# A nanobody against a Stenotrophomonas DNA specificity protein, swap by swap

An arginine stood out on the target's helical surface, a long, positively charged side chain among leucine, valine, alanine and threonine neighbours. It belonged to a Stenotrophomonas protein containing a type I restriction modification DNA specificity domain. The binder facing it was a nanobody of 120 residues, with three binding loops, CDR1 to CDR3, on a supporting framework.

The target sequence, possibly one domain of the protein: MNTSHTIARLGDIASIRQGHPFRGAIRAAEDGSVRVIQLKNVGVNGMDDVHELMRTHLSNRKAPDWVKDGDVVLAARGSRPVAALLTHPPENTVCSPHLYVIRVADLARTLPAFIAWQLNQSSAREHLHRQSAGSRQQSLRKKSVEDLRMRLPPLLHQQRIVTIARAALLERSHCEQLIAARTEEVSRYAERLLRGVST

The starting nanobody: QLQLQESGPGLVKPSETLSLTCTVSGGSINNLYDDWGWIRQPPGKGLEWIGHIFGGDFTLYNPSLENRVTISVDTSKNQFSLKLSSVTAADTAVYYCARSAWSTVPGDHRGQGTLVTVSS

Co-folded model of the target and the binder:
Amino acid sequence: MNTSHTIARLGDIASIRQGHPFRGAIRAAEDGSVRVIQLKNVGVNGMDDVHELMRTHLSNRKAPDWVKDGDVVLAARGSRPVAALLTHPPENTVCSPHLYVIRVADLARTLPAFIAWQLNQSSAREHLHRQSAGSRQQSLRKKSVEDLRMRLPPLLHQQRIVTIARAALLERSHCEQLIAARTEEVSRYAERLLRGVST
Amino acid sequence: QLQLQESGPGLVKPSETLSLTCTVSGGSINNLYDDWGWIRQPPGKGLEWIGHIFGGDFTLYNPSLENRVTISVDTSKNQFSLKLSSVTAADTAVYYCARSAWSTVPGDHRGQGTLVTVSS
């Protein structure tokens, strides 16, 4: 018996919002009460530099559209779309307008981690890239994101896929750290030999 | 807020099994987004990852240790554990338990660490 899975339009299973509508360039302020996730913070392994997010002030908003645990951010501009799951984001954090925030409507049927994983698969990335390639800014329209087709197997299968994918990413990260440490050791050893030879 | 606390013997004899427990408070180890793991720092060296456990039953171990390591979860006590068998002096280190969040804005969250010395 082959397992059934549904195919759903992303906009039907999640709300999609563009990031906070800043006027002009975002002005950094070290005393700012608001943190901003920018394109450079979004990578295939998740968010980078979380403790170094740009801080700023927001004017006259009662309740900005704060990001929350379980949101998926998607790069709306650039040469390669990338999605990242937010876990434990700092309080008072918003995204720049160059990102979409995807919030799953029904967690009993859809894991946010699985959406992020699927958005990073080659077929989804190629589709999104084509949708952006005809513009000077290489930007994604919200409708193009909403119209993405998501394959939704049962929740337990979603859990197994994201667990394996997460484990593979962590293993790669650990291997990269080991390679970097070995490279540094070799460099330091070579530097000692060269100083000893040239002295 | 979330807190992790290592516990276990600080001295282990060579060839025996090092056994540590991490108690998690301020959050549940049984959640969808986190994996739980062990890291160590031998004297004068950098941090070395030991392994992670995902969803309570899927494990990923450092290949250099995988024949000797077991990580397990006790959800009823909100705890997870490390067993490292056949220890030698090379296993002397500060051991940390940690939460490794999938795709996160903040970095990893870990305990204060506990020194385990392998000595006769």

Numbering ran sequentially along each chain, with no antibody scheme, which made that arginine the target's Arg166. All structures and binding effects here were computed from modelled interfaces rather than measured. Each mutant was made from the running best, initially the starting nanobody, and compared with it.

1. Pro106Leu replaced a CDR3 proline that had no consistent contact with the target. In this variant, the binder's predicted hold on the target was weaker, and the swap was dropped. The leucine could not be placed reliably, so contacts did not explain the loss. Proline restricts the backbone and may have helped shape the loop.

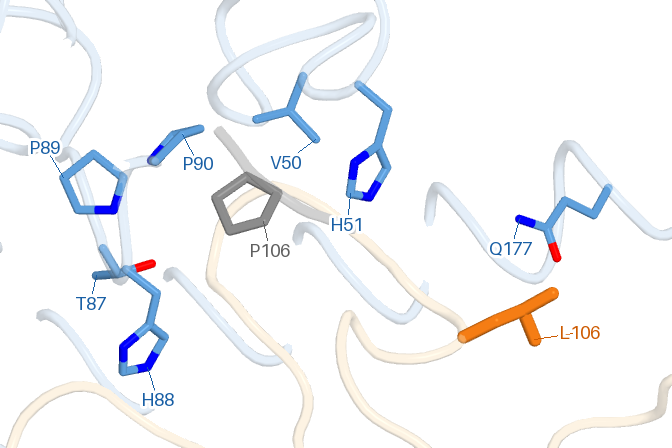
Pro106Leu laid onto the earlier pose, with the old side chain gray, the new one orange and target residues, including His88 and Gln177, blue. Only one of the repeated predictions is pictured each time, with dashes for its possible hydrogen bonds; the discussion ignores those that don't recur across predictions.

2. Thr104Gly removed a CDR3 side chain that grazed the target's Gly46 and Met47. With this swap, the binder was predicted to bind less tightly, so the threonine stayed. No dependable pose emerged. Glycine allows extra backbone freedom, which may have loosened the loop.

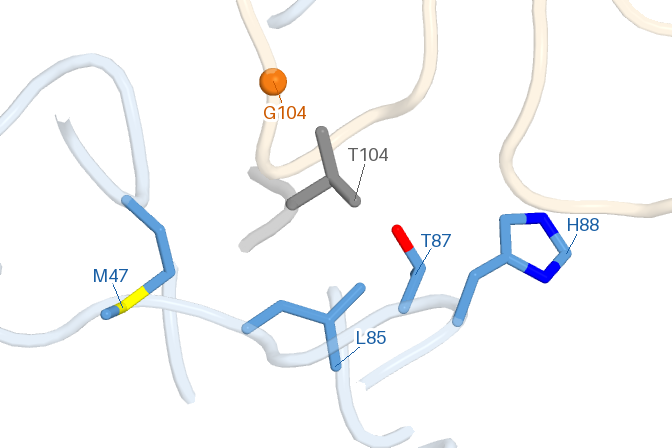
Thr104Gly, with the target's Met47, Leu85, Thr87 and His88.

3. Leu60Met changed a CDR2 leucine that rested against the target's Ala167 and Glu171. Bearing methionine, the binder was expected to bind far less strongly, and the running best stood. The new contacts were uncertain. Both residues are hydrophobic, but compact, branched leucine probably fitted the helix better than a longer, more flexible chain.

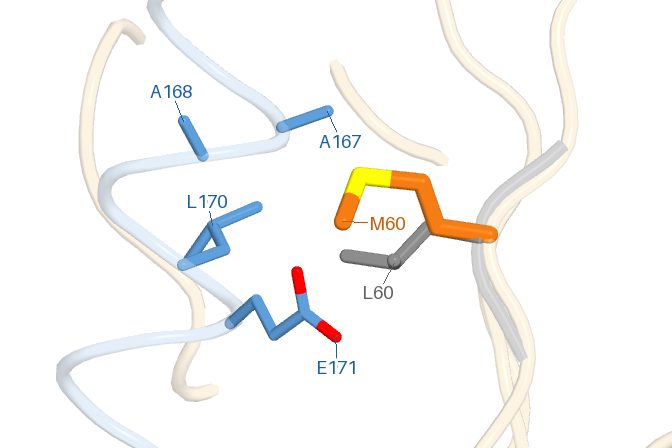
Leu60Met laid onto the earlier pose, beside the target's Ala167, Leu170 and Glu171.

4. His52Val replaced a CDR2 histidine that lay against the target's Leu170 and hydrogen-bonded to its His174. The mutant's computed hold was far weaker, so histidine was retained. Its pose was unresolved, but valine's short side chain cannot hydrogen-bond and may also have left a gap over Leu170.

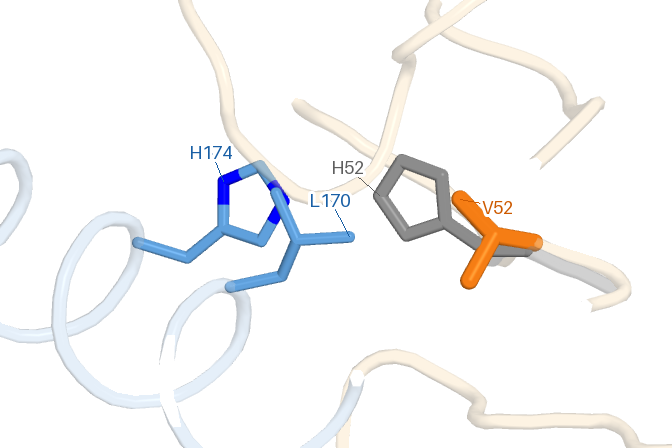
His52Val laid onto the earlier pose, with the target's Leu170 and His174.

5. Tyr33Glu put an acid in place of a CDR1 ring that touched the target's Asp69, Gly70, Leu85 and Thr87. With glutamate, the modelled binder bound much less tightly, and the swap was set aside. No trustworthy arrangement was found. Losing the ring's broad packing surface was a likely cost, perhaps compounded by repulsion from Asp69.

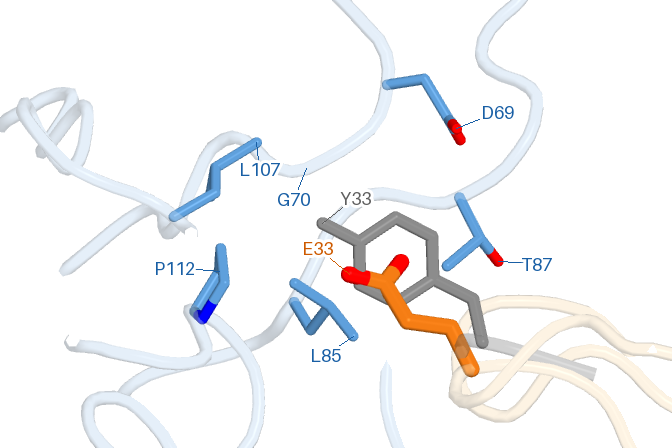
Tyr33Glu laid onto the earlier pose, near the target's Asp69, Gly70, Leu85 and Thr87.

6. Asp57Ile exchanged a CDR2 aspartate, which had no stable partner on the target, for a hydrophobic residue. Carrying it, the binder was predicted to bind less strongly, so aspartate remained. The pose was uncertain and contacts offered no explanation, though branched isoleucine might have suited the loop's backbone poorly.

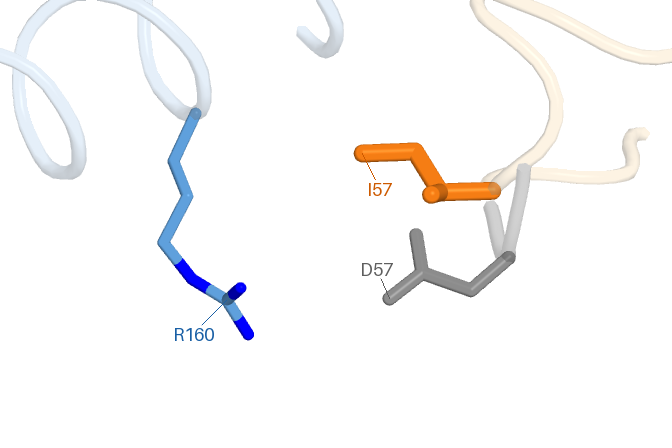
Asp57Ile, with the target's Arg160.

7. Phe54Trp enlarged a CDR2 ring nestled among the target's Thr163, Arg166, Ala167 and Leu170. In this variant, the predicted hold was far weaker, and phenylalanine stayed. Tryptophan could not be positioned with confidence. Its double ring was plausibly too large for a patch that phenylalanine already filled.

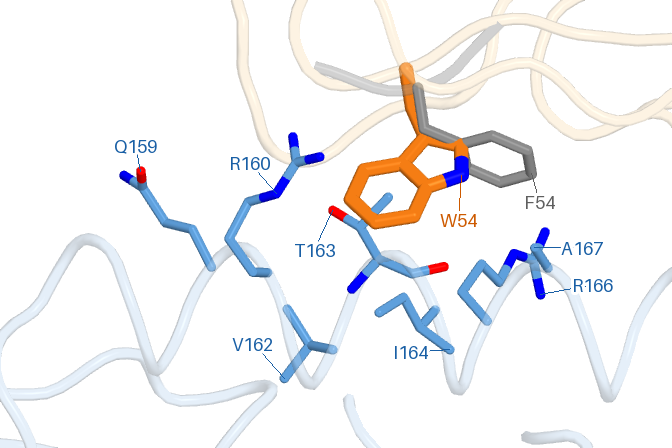
Phe54Trp laid onto the earlier pose, with target residues including Thr163, Arg166 and Ala167.

8. Asp35Trp replaced the CDR1 aspartate that formed a salt bridge with the target's Arg166. With this swap, the binder was computed to bind less tightly, leaving the running best unchanged. No clear pose resulted. The lost charge pairing, the added bulk or both could have been responsible.

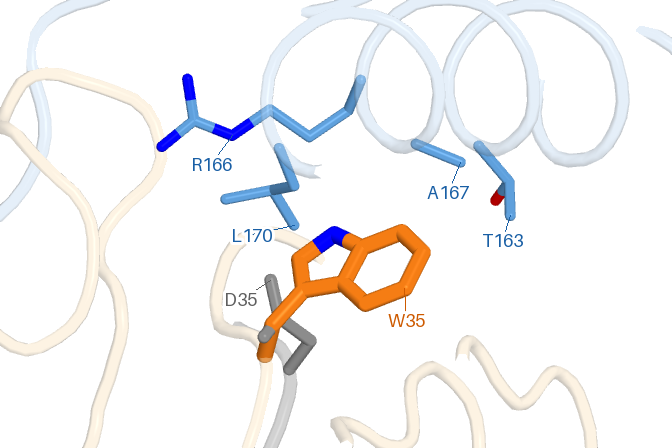
Asp35Trp, with the target's Thr163, Arg166, Ala167 and Leu170.

9. Thr104Ser trimmed a methyl group from the CDR3 threonine that brushed the target's Gly46 and Met47. Bearing serine, the binder had about the same predicted binding strength, and threonine was kept. Serine lightly touched the target's Met47 and Val50. Set beside the glycine mutant, this suggested that the methyl was dispensable, while having a small side chain still mattered.

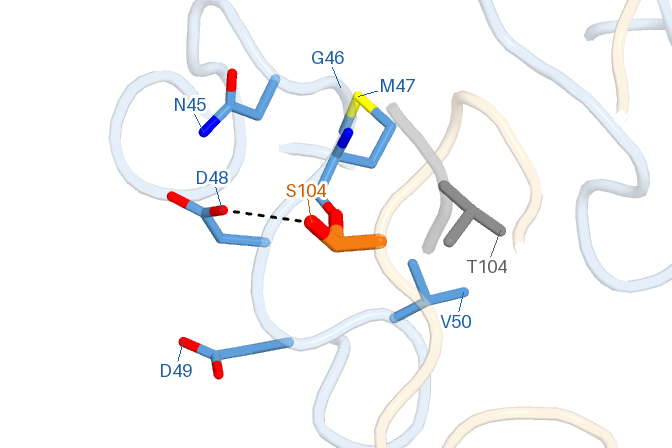
Thr104Ser, with the old binder laid onto the new pose near the target's Gly46, Met47 and Val50.

10. Trp102Phe shrank a CDR3 tryptophan that pressed against the target's Leu85, Val162 and Arg166 and made a backbone hydrogen bond to its Thr87. The mutant's modelled hold was far weaker, so tryptophan remained. The new contacts could not be established, but a single ring probably could not span the space between the target's strand and helix.

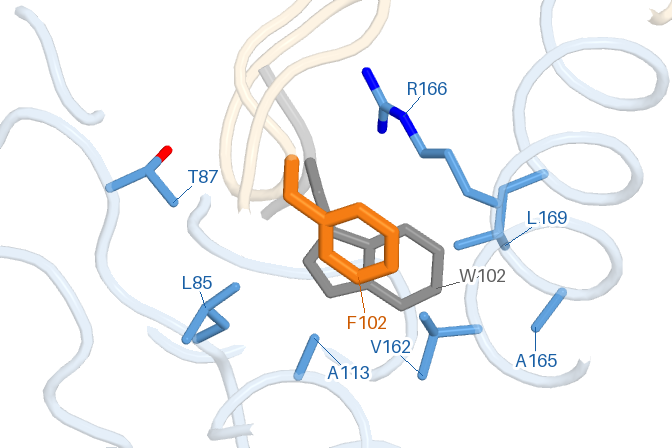
Trp102Phe, with target residues including Leu85, Thr87, Val162 and Arg166.

11. Ala101Lys put a long, positive side chain on a CDR3 residue whose backbone hydrogen-bonded to the target's Arg166. With lysine, the binder was expected to bind far less tightly, and the swap was discarded. Without a reliable pose, crowding and repulsion from the arginine were both plausible causes.

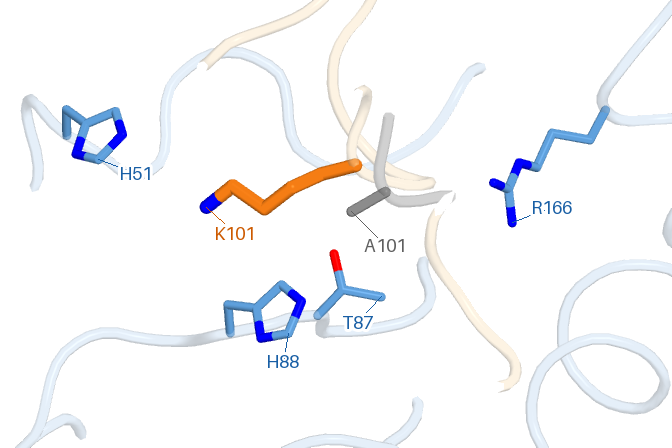
Ala101Lys, with the target's His51, Thr87, His88 and Arg166.

12. Tyr33Gln put a neutral amide in place of the CDR1 ring that lay on the target's Asp69, Gly70, Leu85 and Thr87. Bearing glutamine, the binder was predicted to bind less strongly, so tyrosine stayed. The pose was again unsettled. The loss was milder than with glutamate, consistent with one penalty for removing the ring and another for adding negative charge.

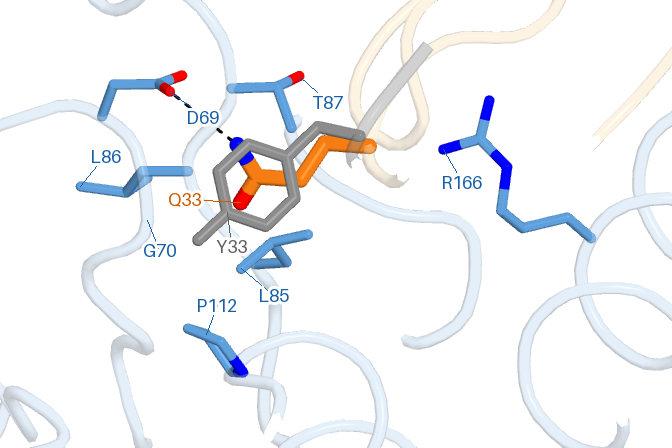
Tyr33Gln, with target residues including Asp69, Gly70, Leu85 and Thr87.

13. Gly107Phe added an aromatic ring at a CDR3 position with no lasting target contact. In this variant, the predicted hold was stronger, and it became the running best. The phenylalanine settled against the target's His174, which the binder's Trp49 and His52 already touched. Packing another ring against that histidine probably extended an existing patch of contact.

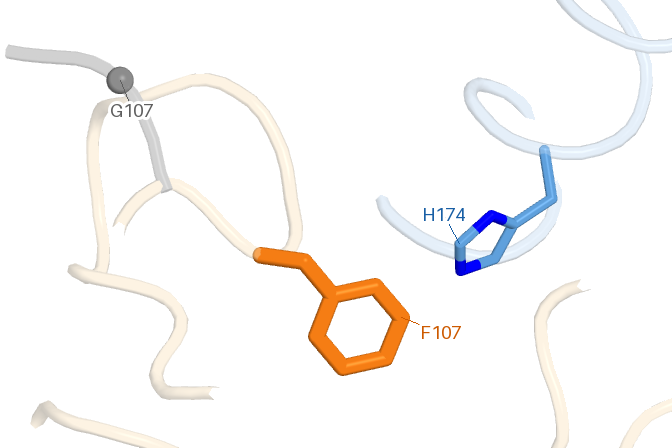
Gly107Phe, with the old binder laid onto the new pose beside the target's His174.

14. Leu60Trp, made with Phe107 in place, enlarged the CDR2 leucine that now touched the target's Ala167, Leu170 and Glu171. With tryptophan, the binder was computed to bind far less tightly, and leucine was retained. No convincing pose emerged. Together with the methionine mutant, this suggested that the position depended on leucine's shape as well as its hydrophobicity.

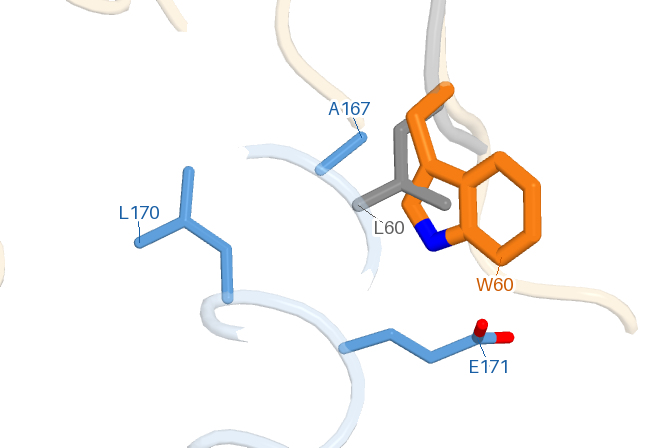
Leu60Trp laid onto the earlier pose, with the target's Ala167, Leu170 and Glu171.

15. Gly55Tyr added a ring to a CDR2 glycine that made no regular contact with the target. Bearing tyrosine, the binder was predicted to bind more strongly, and the swap joined Phe107 in the running best. The tyrosine only skimmed the target's Gln159 and Thr163. Such light contact did not fully explain the gain, though the ring may have covered the interface's edge or steadied the loop.

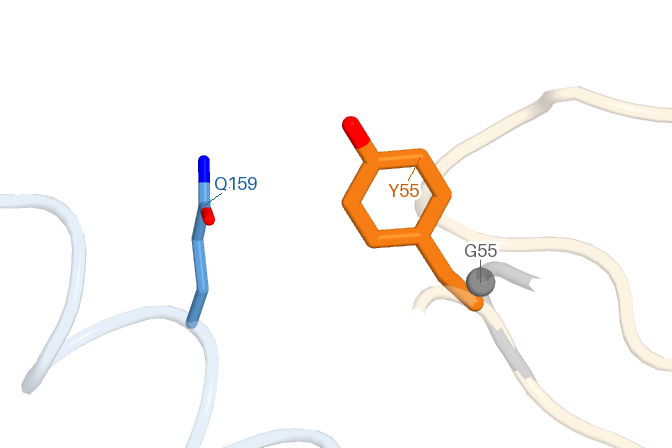
Gly55Tyr, with the target's Gln159.

The best design overall was Gly55Tyr/Gly107Phe: QLQLQESGPGLVKPSETLSLTCTVSGGSINNLYDDWGWIRQPPGKGLEWIGHIFYGDFTLYNPSLENRVTISVDTSKNQFSLKLSSVTAADTAVYYCARSAWSTVPFDHRGQGTLVTVSS

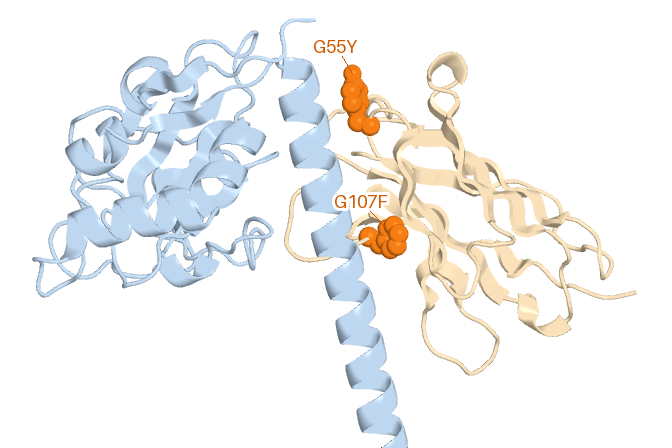
The whole final complex, with the target pale blue, the binder pale orange and the side chains that differ from the start as orange spheres.

Its predicted binding was far better than the starting nanobody's, although confidence in the modelled interface was only moderate. Some unchanged residues had different contacts by the end. The binder's Thr104 hydrogen-bonded to the target's Asp48, and its Pro106 reached the target's His174. The salt bridge from the binder's Asp35 no longer appeared, so that pairing may not have been essential.

For this target, the predictions favored a closely fitted core along the helical surface around Arg166. On the binder, that meant tryptophan at 102 to bridge strand and helix, phenylalanine at 54 and leucine at 60 to lie along the helix, and histidine at 52 to hydrogen-bond to the target's His174. They also favored tyrosine at 33 over the target's Leu85 and Thr87, and a small alanine at 101, with its backbone meeting the arginine. Threonine or serine suited binder position 104, while proline at 106 and aspartate at 35 and 57 each outperformed the one alternative tried.

The predictions argued against resizing the core side chains, even with similar chemistry, and against putting lysine near the target's Arg166 or glutamate near its Asp69. They favored keeping that core intact and adding aromatic rings at its edges, at binder positions 55 and 107, where glycines had left nearby target surface within reach.